Q: The target is a transposase DDE domain-containing protein from Rhodospirillales: MLVLTRVKIGVGGHPIDDLVSDLFSDKAAAQIIGRDYIQSTRDPFTIRKKMDSLLQVISGYDAPTKKRTVKKLIKHDFITARVVIVNGWVLSETEVTLCTLALTS

The starting binder is a nanobody, numbered sequentially along its chain: QVQLQESGGGLVQAGGSLRLSCAASGTIYSIDAGGWYRQAPGKERELVASIFLDDITYYADSVKGRFTISRDNAKNTVYLQMNSLKPEDTAVYYCAVFVPRRGPDEEGNVYWGQGTQVTVSS

The two are predicted to dock like this:
């Protein structure tokens, strides 16, 4: 059973594992979403570039700035309708990118 | 600074098999994603198969069950095993790989091969 909870919205200044754990209730659930998204795509290289770009954007920031930046990107994705549906969940492109990053940690 | 060497194409009878190889060399530490695309005359290039990290794969519906993508991390090489080939598989096959950055001042990039012809005769 896959459980994805948005109640934990905070993203800490921790390594990428901490960002994923703060955003999702279960890292394993995030990994399942990431894997399913990659397996459904016809453009795997764009996903990989987005993973690198997100890491680059938050690189070198302190914890509060990383958190604000990710939250801002998620909000912007929803405002501009940059969303995907994976396993019945509506996720922003930033959120699904974090799910794919969970596969590398 | 990354060079791709594609090999394994050629002419084969319908029902036969070929194995394509795509070896990456140059300034490369690893490959995080690899893929094979194909383009038949007069058609758009299409993704045939991809391998992401070590174990996540995608296959176009037209090749599922017949083609297998794999990779050898030690050789920085991506393979496409093509079985039960059909005349419809005739195309130029292109390899693409993603090479991640090695440091903070570099970017990861996608590199493309020059293509190898696969011709399946009836």
């Amino acid at each position: 059973m896959l459980v994805l909870t948005r109640v934990k919205i905070g993203v800490g200044g921790h390594p990428i594992d901490d960002l994923v754990s703060d955003l999702f209730s279960d890292k394993a659930a995030a990994q399942i979403i990431g894997r399913d998204y990659i397996q459904s795509t016809r453009d795997p290289f764009t996903i990989r570039k987005k993973m690198d770009s997100l890491l680059q954007v938050i690189s070198g920031y302190d914890a509060p700035t990383k958190k604000r930046t990710v939250k801002k990107l998620i909000k912007h994705d929803f405002i501009t309708a940059r969303v995907v549906i994976v396993n019945g969940w509506v996720l922003s492109e930033t959120e699904v990118t974090l799910c794919t990053l969970a596969l590398t940690s | 600074q990354v060079q791709l060497q594609e090999s394994g194409g050629g002419l084969v009878q319908a029902g036969g098999s070929l194995r394509l190889s795509c070896a990456a060399s140059g300034t490369i530490y690893s490959i995080d994603a690899g893929g094979w695309y194909r383009q038949a005359p007069g058609k758009e290039r299409e993704l045939v198969a991809s391998i992401f990290l070590d174990d996540i794969t995608y296959y176009a519906d037209s090749v599922k069950g017949r083609f297998t993508i794999s990779r050898d991390n030690a050789k920085n090489t991506v393979y496409l095993q093509m079985n039960s080939l059909k005349p419809e598989d005739t195309a130029v096959y292109y390899c693409a790989v993603f090479v991640p950055r090695r440091g903070p001042d570099e970017e990861g990039n996608v590199y493309w091969g020059q293509g190898t012809q696969v011709t399946v005769s009836s």

A: Every structure and binding outcome here is a computed prediction, not a measurement.

Q: The first trial changes binder Ala33 to Leu, Asp54 to Asn and Tyr58 to Phe. Ala33 rests on target Phe45, Tyr58 on target Arg42, and Asp54 has no steady partner. Is binding gained or reduced?

A: Gained, the prediction says, and this becomes the incumbent, the design later mutations build on. On the target, Leu33 reaches Pro44 and Phe45, Asn54 hydrogen-bonds to the Leu103 backbone, and Phe58 keeps Arg42. Binder Ser50 leaves target Pro44, and binder Asp55 loses its salt bridge to target Arg35. Fuller packing and the hydrogen bond may help, but no mutation earns individual credit.

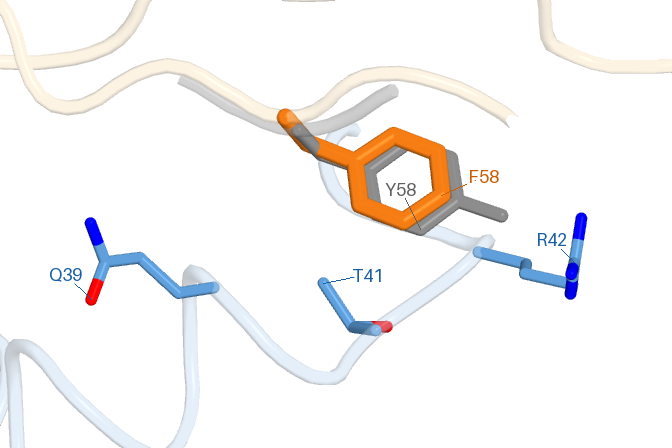
Binder Tyr58 to Phe near target Gln39, Thr41 and Arg42, with the old side chain gray, the new orange and target residues blue. Here and below, any dashes link polar atoms that lie close in one sampled model; some don't hold up in repeat predictions, and the text doesn't count them.

Q: Binder Leu33 sits against target Pro44 and Phe45. I'm worried Leu33 to Ile might wreck binding. Should I be?

A: Binding is predicted to worsen, so Leu33 stays. Isoleucine keeps both contacts and adds target Arg48, so the contacts don't explain the loss. Branching nearer the backbone may fit less comfortably.

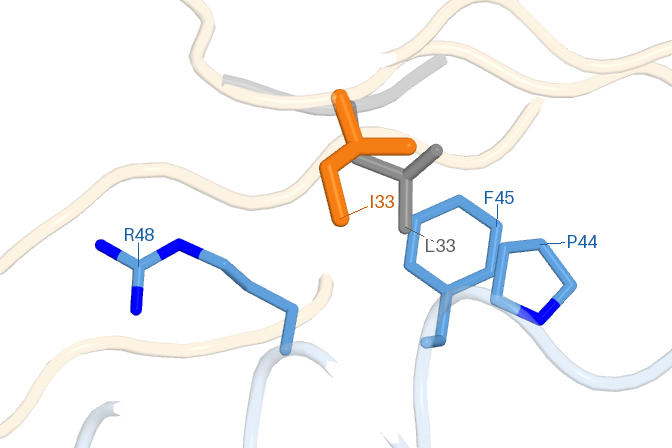
Binder Leu33 to Ile beside target Pro44, Phe45 and Arg48.

Q: Binder Asp32 salt-bridges target Arg48, which binder Pro100 grazes, and binder Phe98 lies against target Phe45, Arg48, Lys49 and Asp52. Tell me plainly whether Asp32 to Glu, Phe98 to Leu and Pro100 to Gln together help or harm.

A: They harm predicted binding badly, and the incumbent stands. No reliable bound arrangement emerges. Losing the aromatic ring or lengthening the acid could be responsible.

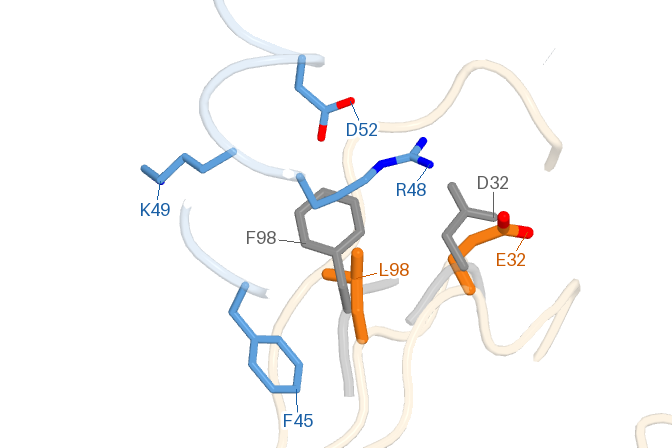
Binder Phe98 to Leu and Asp32 to Glu, with target Phe45, Arg48, Lys49 and Asp52.

Q: Next come binder Asp32 to Lys, Leu33 to Ser and Asn54 to Ser. On the target, the old residues respectively hold Arg48, Pro44 with Phe45, and the Leu103 backbone. Does this do anything to binding at all?

A: Yes, it is expected to weaken it greatly and is dropped. The binder cannot be placed with confidence. Lysine might repel target Arg48, and Ser33 offers little nonpolar surface, but their effects can't be separated.

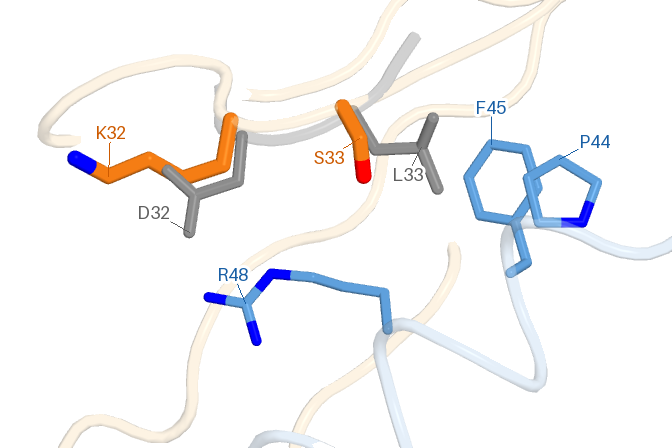
Binder Leu33 to Ser and Asp32 to Lys, overlaid on the earlier pose, with target Pro44, Phe45 and Arg48.

Q: Binder Leu33 touches target Pro44 and Phe45, Leu53 target Thr104, and Phe98 target Phe45, Arg48, Lys49 and Asp52. Is complex formation favoured or disfavoured by Leu33 to Phe, Leu53 to Met and Phe98 to Gln?

A: Strongly disfavoured in the prediction, so the incumbent remains. There is no trustworthy complex to inspect. Crowding at position 33 and lost aromatic packing at 98 are both plausible.

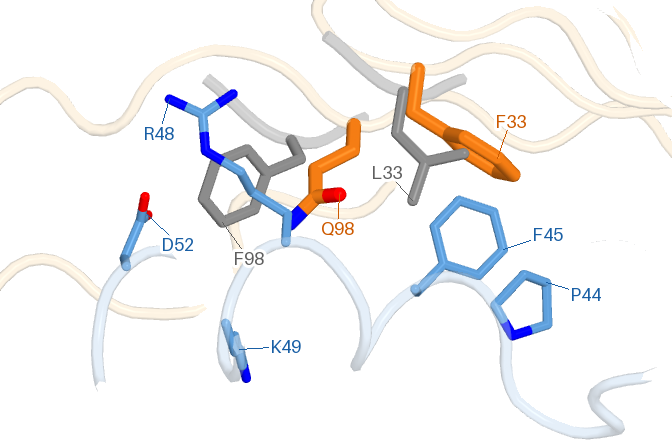
Binder Phe98 to Gln and Leu33 to Phe, with target Pro44, Phe45, Arg48, Lys49 and Asp52.

Q: Hypothetically, would binder Leu33 to Phe alone, at that contact with target Pro44 and Phe45, make binding worse or better?

A: Far worse, as modelled, and Leu33 is kept. This mutation by itself leaves the binder without a convincing placement, suggesting that the ring is too bulky for a space that accommodates leucine.

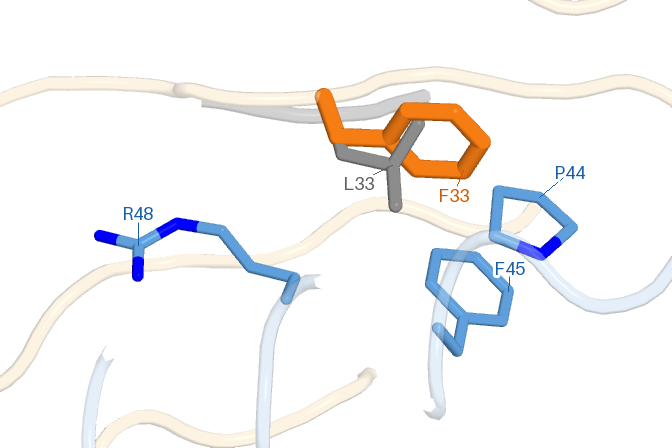
Binder Leu33 to Phe beside target Pro44, Phe45 and Arg48.

Q: Binder Gly34 only brushes target Phe45. Is binding gained or reduced with Gly34 to Pro?

A: Predicted binding is reduced, so proline is rejected. Pro34 has no steady target contact. Binder Asp32 and Phe52 stop packing against target Arg48, and binder Asn54 loses its hydrogen bond to target Leu103. Proline's constrained backbone may displace its neighbours.

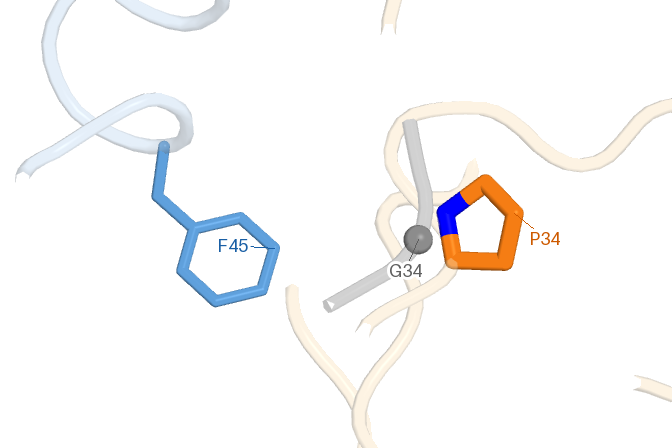
Binder Gly34 to Pro beside target Phe45.

Q: Binder Glu106 hardly reaches target Gln56. Should I worry that Glu106 to Asp might wreck binding?

A: No, it seems to leave predicted binding alone, and the incumbent is retained. The shorter aspartate has no consistent partner, so that marginal contact probably contributes little.

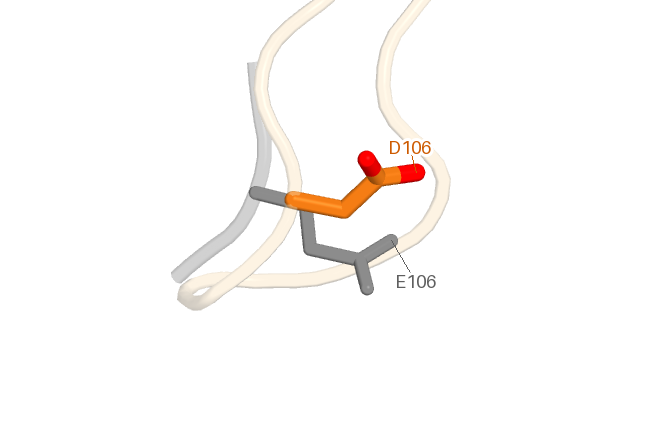
Binder Glu106 to Asp, with the old binder overlaid on the new pose and no target residue close enough to draw.

Q: Back at binder Gly34, with its faint touch on target Phe45, tell me plainly whether Gly34 to Ser helps or harms.

A: It helps, by prediction, and joins the incumbent. Serine still only grazes Phe45. Elsewhere, binder Phe52 gains target Leu103, Asp55 regains its salt bridge to target Arg35, and Arg101 meets target Leu55. Meanwhile binder Phe52 leaves target Arg48, Leu53 leaves target Thr104, and Asn54 loses its hydrogen bond. The benefit may come indirectly, from the interface settling differently.

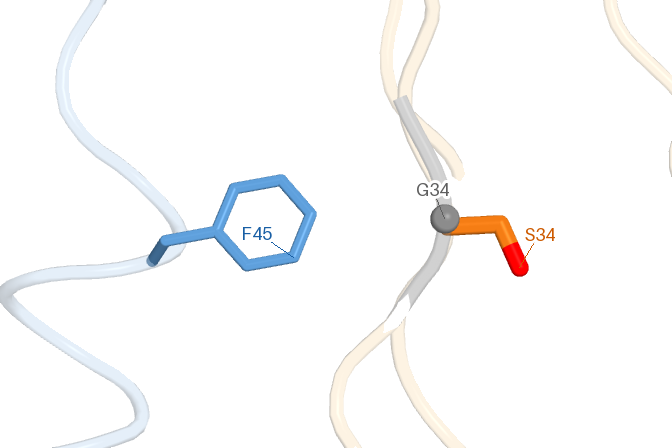
Binder Gly34 to Ser beside target Phe45.

Q: Binder Phe98 spans target Phe45, Arg48, Lys49 and Asp52. Does Phe98 to Val do anything to binding at all?

A: Yes, it sharply weakens computed binding, so Phe98 stays. Valine reaches only target Phe45 and Arg48. Binder Leu47, Ile56 and Arg101 also lose target Arg42, Leu103 and Leu55, respectively. The broad ring likely seats the binder by covering both the target's phenylalanine and the carbon stems of its charged neighbours.

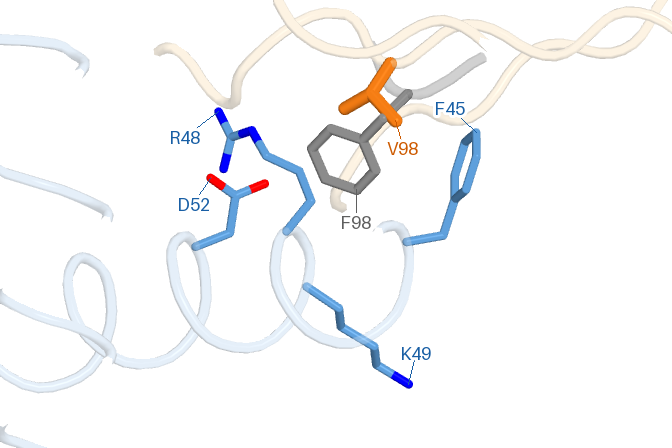
Binder Phe98 to Val, with target Phe45, Arg48, Lys49 and Asp52.

Q: Binder Asp32 pairs with target Arg48. Binder Arg101 and Gly108 make backbone hydrogen bonds to target Asp52, and Arg101 also leans on target Asp52 and Leu55. Is complex formation favoured or disfavoured by Asp32 to Tyr, Arg101 to Ile and Gly108 to His?

A: Heavily disfavoured, as computed, and none is kept. The bound arrangement is uncertain. Removing the negative charge or disturbing the CDR3 loop could each contribute.

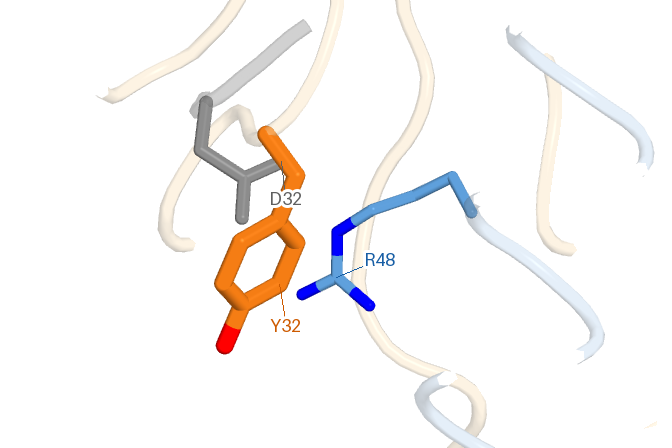
Binder Asp32 to Tyr, overlaid on the earlier pose, with target Arg48.

Q: Binder Leu33 now contacts target Pro44, Phe45 and Arg48, Leu53 target Leu103, and Ala96 target Phe45. Would Leu33 to Lys, Leu53 to Tyr and Ala96 to Tyr make binding worse or better?

A: Much worse is the prediction, leaving the incumbent in place. No dependable pose results. A charge and an extra ring around target Phe45 may be hard to accommodate, though no mutation is isolated.

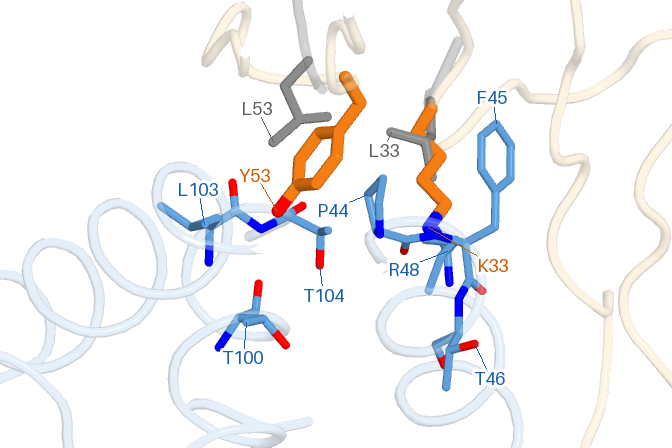
Binder Leu33 to Lys and Leu53 to Tyr, overlaid on the earlier pose, with target Pro44, Phe45, Thr46, Arg48, Thr100, Leu103 and Thr104.

Q: Binder Leu33 and Phe98 both press on target Phe45 and Arg48, among others, while binder Ser34 skims that Phe45. Is binding gained or reduced with Leu33 to Phe, Ser34 to Trp and Phe98 to Gln?

A: Greatly reduced in the prediction, so the set is discarded. The contacts are too uncertain to read. Phe33 is damaging alone in the earlier incumbent and may suffice here, so tryptophan's effect is unknown.

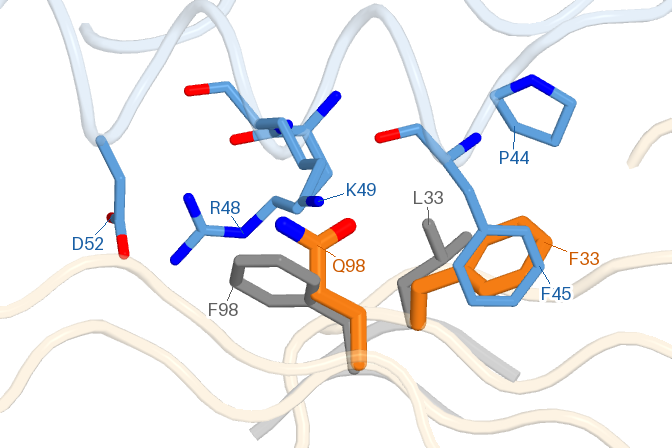
Binder Leu33 to Phe and Phe98 to Gln, overlaid on the earlier pose, with target Pro44, Phe45, Arg48, Lys49 and Asp52.

Q: Binder Phe58 lies along target Ser40, Thr41 and Arg42. I'm worried reverting Phe58 to Tyr might wreck binding. Should I be?

A: No, modelled binding is about the same, and the incumbent keeps Phe58. Tyrosine touches the same residues, so the hydroxyl seems unimportant. This hints that the first trial's gain comes from its other mutations.

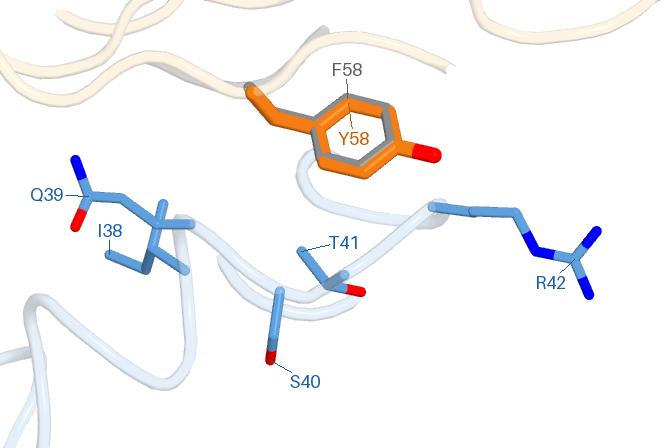
Binder Phe58 to Tyr, with target Ile38, Gln39, Ser40, Thr41 and Arg42.

Q: Against that same target stretch, Ser40 through Arg42, does binder Phe58 to Met help or harm?

A: Neither, really, by prediction, so Phe58 remains. Methionine retains only target Arg42, suggesting that a ring is dispensable here.

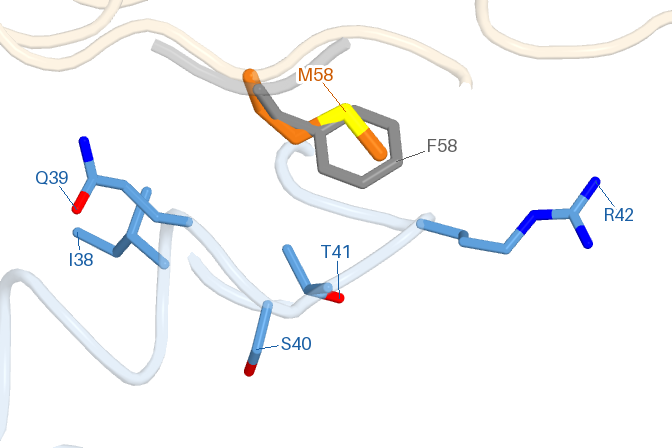
Binder Phe58 to Met, with target Ile38, Gln39, Ser40, Thr41 and Arg42.

Q: Binder Val110 touches target Phe45. Does Val110 to Thr do anything to binding at all?

A: Yes, it strengthens predicted binding and enters the incumbent. The similarly shaped threonine keeps Phe45. Binder Phe52 trades target Leu103 for Pro44 and Thr104, and binder Asn54 recovers its hydrogen bond to target Leu103. Binder Leu53 loses that leucine, and Asp55 its salt bridge. A hydroxyl may suit the neighbourhood of target Lys49, but the contacts don't establish why.

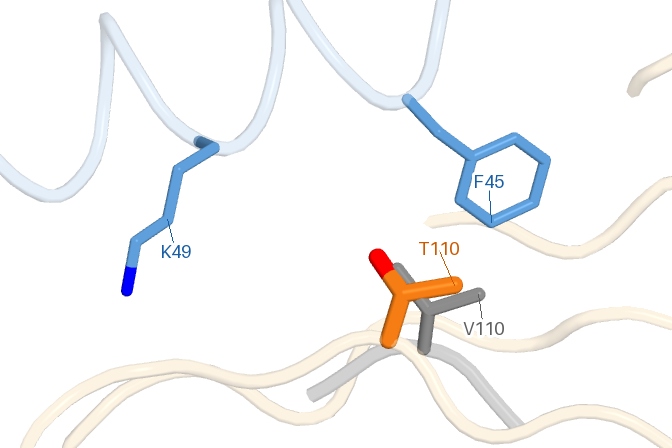
Binder Val110 to Thr beside target Phe45 and Lys49.

Q: Binder Asp32 salt-bridges target Arg48, Asn54 bonds to the target's Leu103 backbone and touches its Thr104, and Ile56 rests on target Leu103. Is complex formation favoured or disfavoured by Asp32 to Asn, Asn54 to Arg and Ile56 to Leu?

A: Strongly disfavoured, as modelled, and the incumbent holds. Asn32 hydrogen-bonds to target Arg48, Arg54 finds no steady partner, and Leu56 meets target Arg35. Other contacts shift, including binder Phe52 moving from target Pro44 and Thr104 to Met51. Losing the charge pair and the backbone bond may both matter.

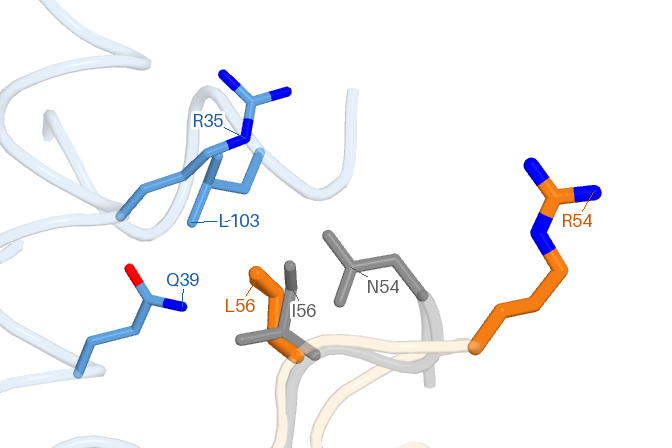
Binder Ile56 to Leu and Asn54 to Arg, the old binder overlaid on the new pose, with target Arg35, Gln39 and Leu103.

Q: Which design is best overall?

A: The one carrying Ala33 to Leu, Gly34 to Ser, Asp54 to Asn, Tyr58 to Phe and Val110 to Thr. It is predicted to bind far better than the start, with a confidently modelled interface: QVQLQESGGGLVQAGGSLRLSCAASGTIYSIDLSGWYRQAPGKERELVASIFLNDITFYADSVKGRFTISRDNAKNTVYLQMNSLKPEDTAVYYCAVFVPRRGPDEEGNTYWGQGTQVTVSS

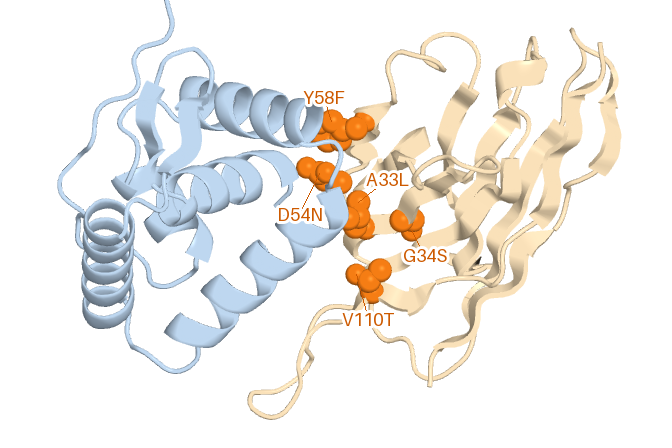
The final complex, with the target pale blue, the binder pale orange and side chains that differ from the start as orange spheres.

Q: What does this target want from a binder?

A: The predictions favour a close fit around target Phe45, supplied by binder Leu33, Tyr37, Ala96, Phe98 and Thr110. Single mutations support leucine at 33, a broad ring at 98, and small hydroxyl-bearing side chains at 34 and 110.

Polar contacts border that core. Binder Asp32 and Glu107 pair with target Arg48 and Lys49, binder Arg101 and Gly108 make backbone hydrogen bonds to target Asp52, and binder Asn54 bonds to the target's Leu103 backbone. These look worth preserving, though none is tested alone. Binder position 58 accepts Phe, Tyr or Met, and 106 either acid.

The predictions argue against isoleucine or phenylalanine at binder position 33, proline at 34 and valine at 98. Every combination replacing Asp32 also fares badly, so a short acid facing target Arg48 is the safer choice.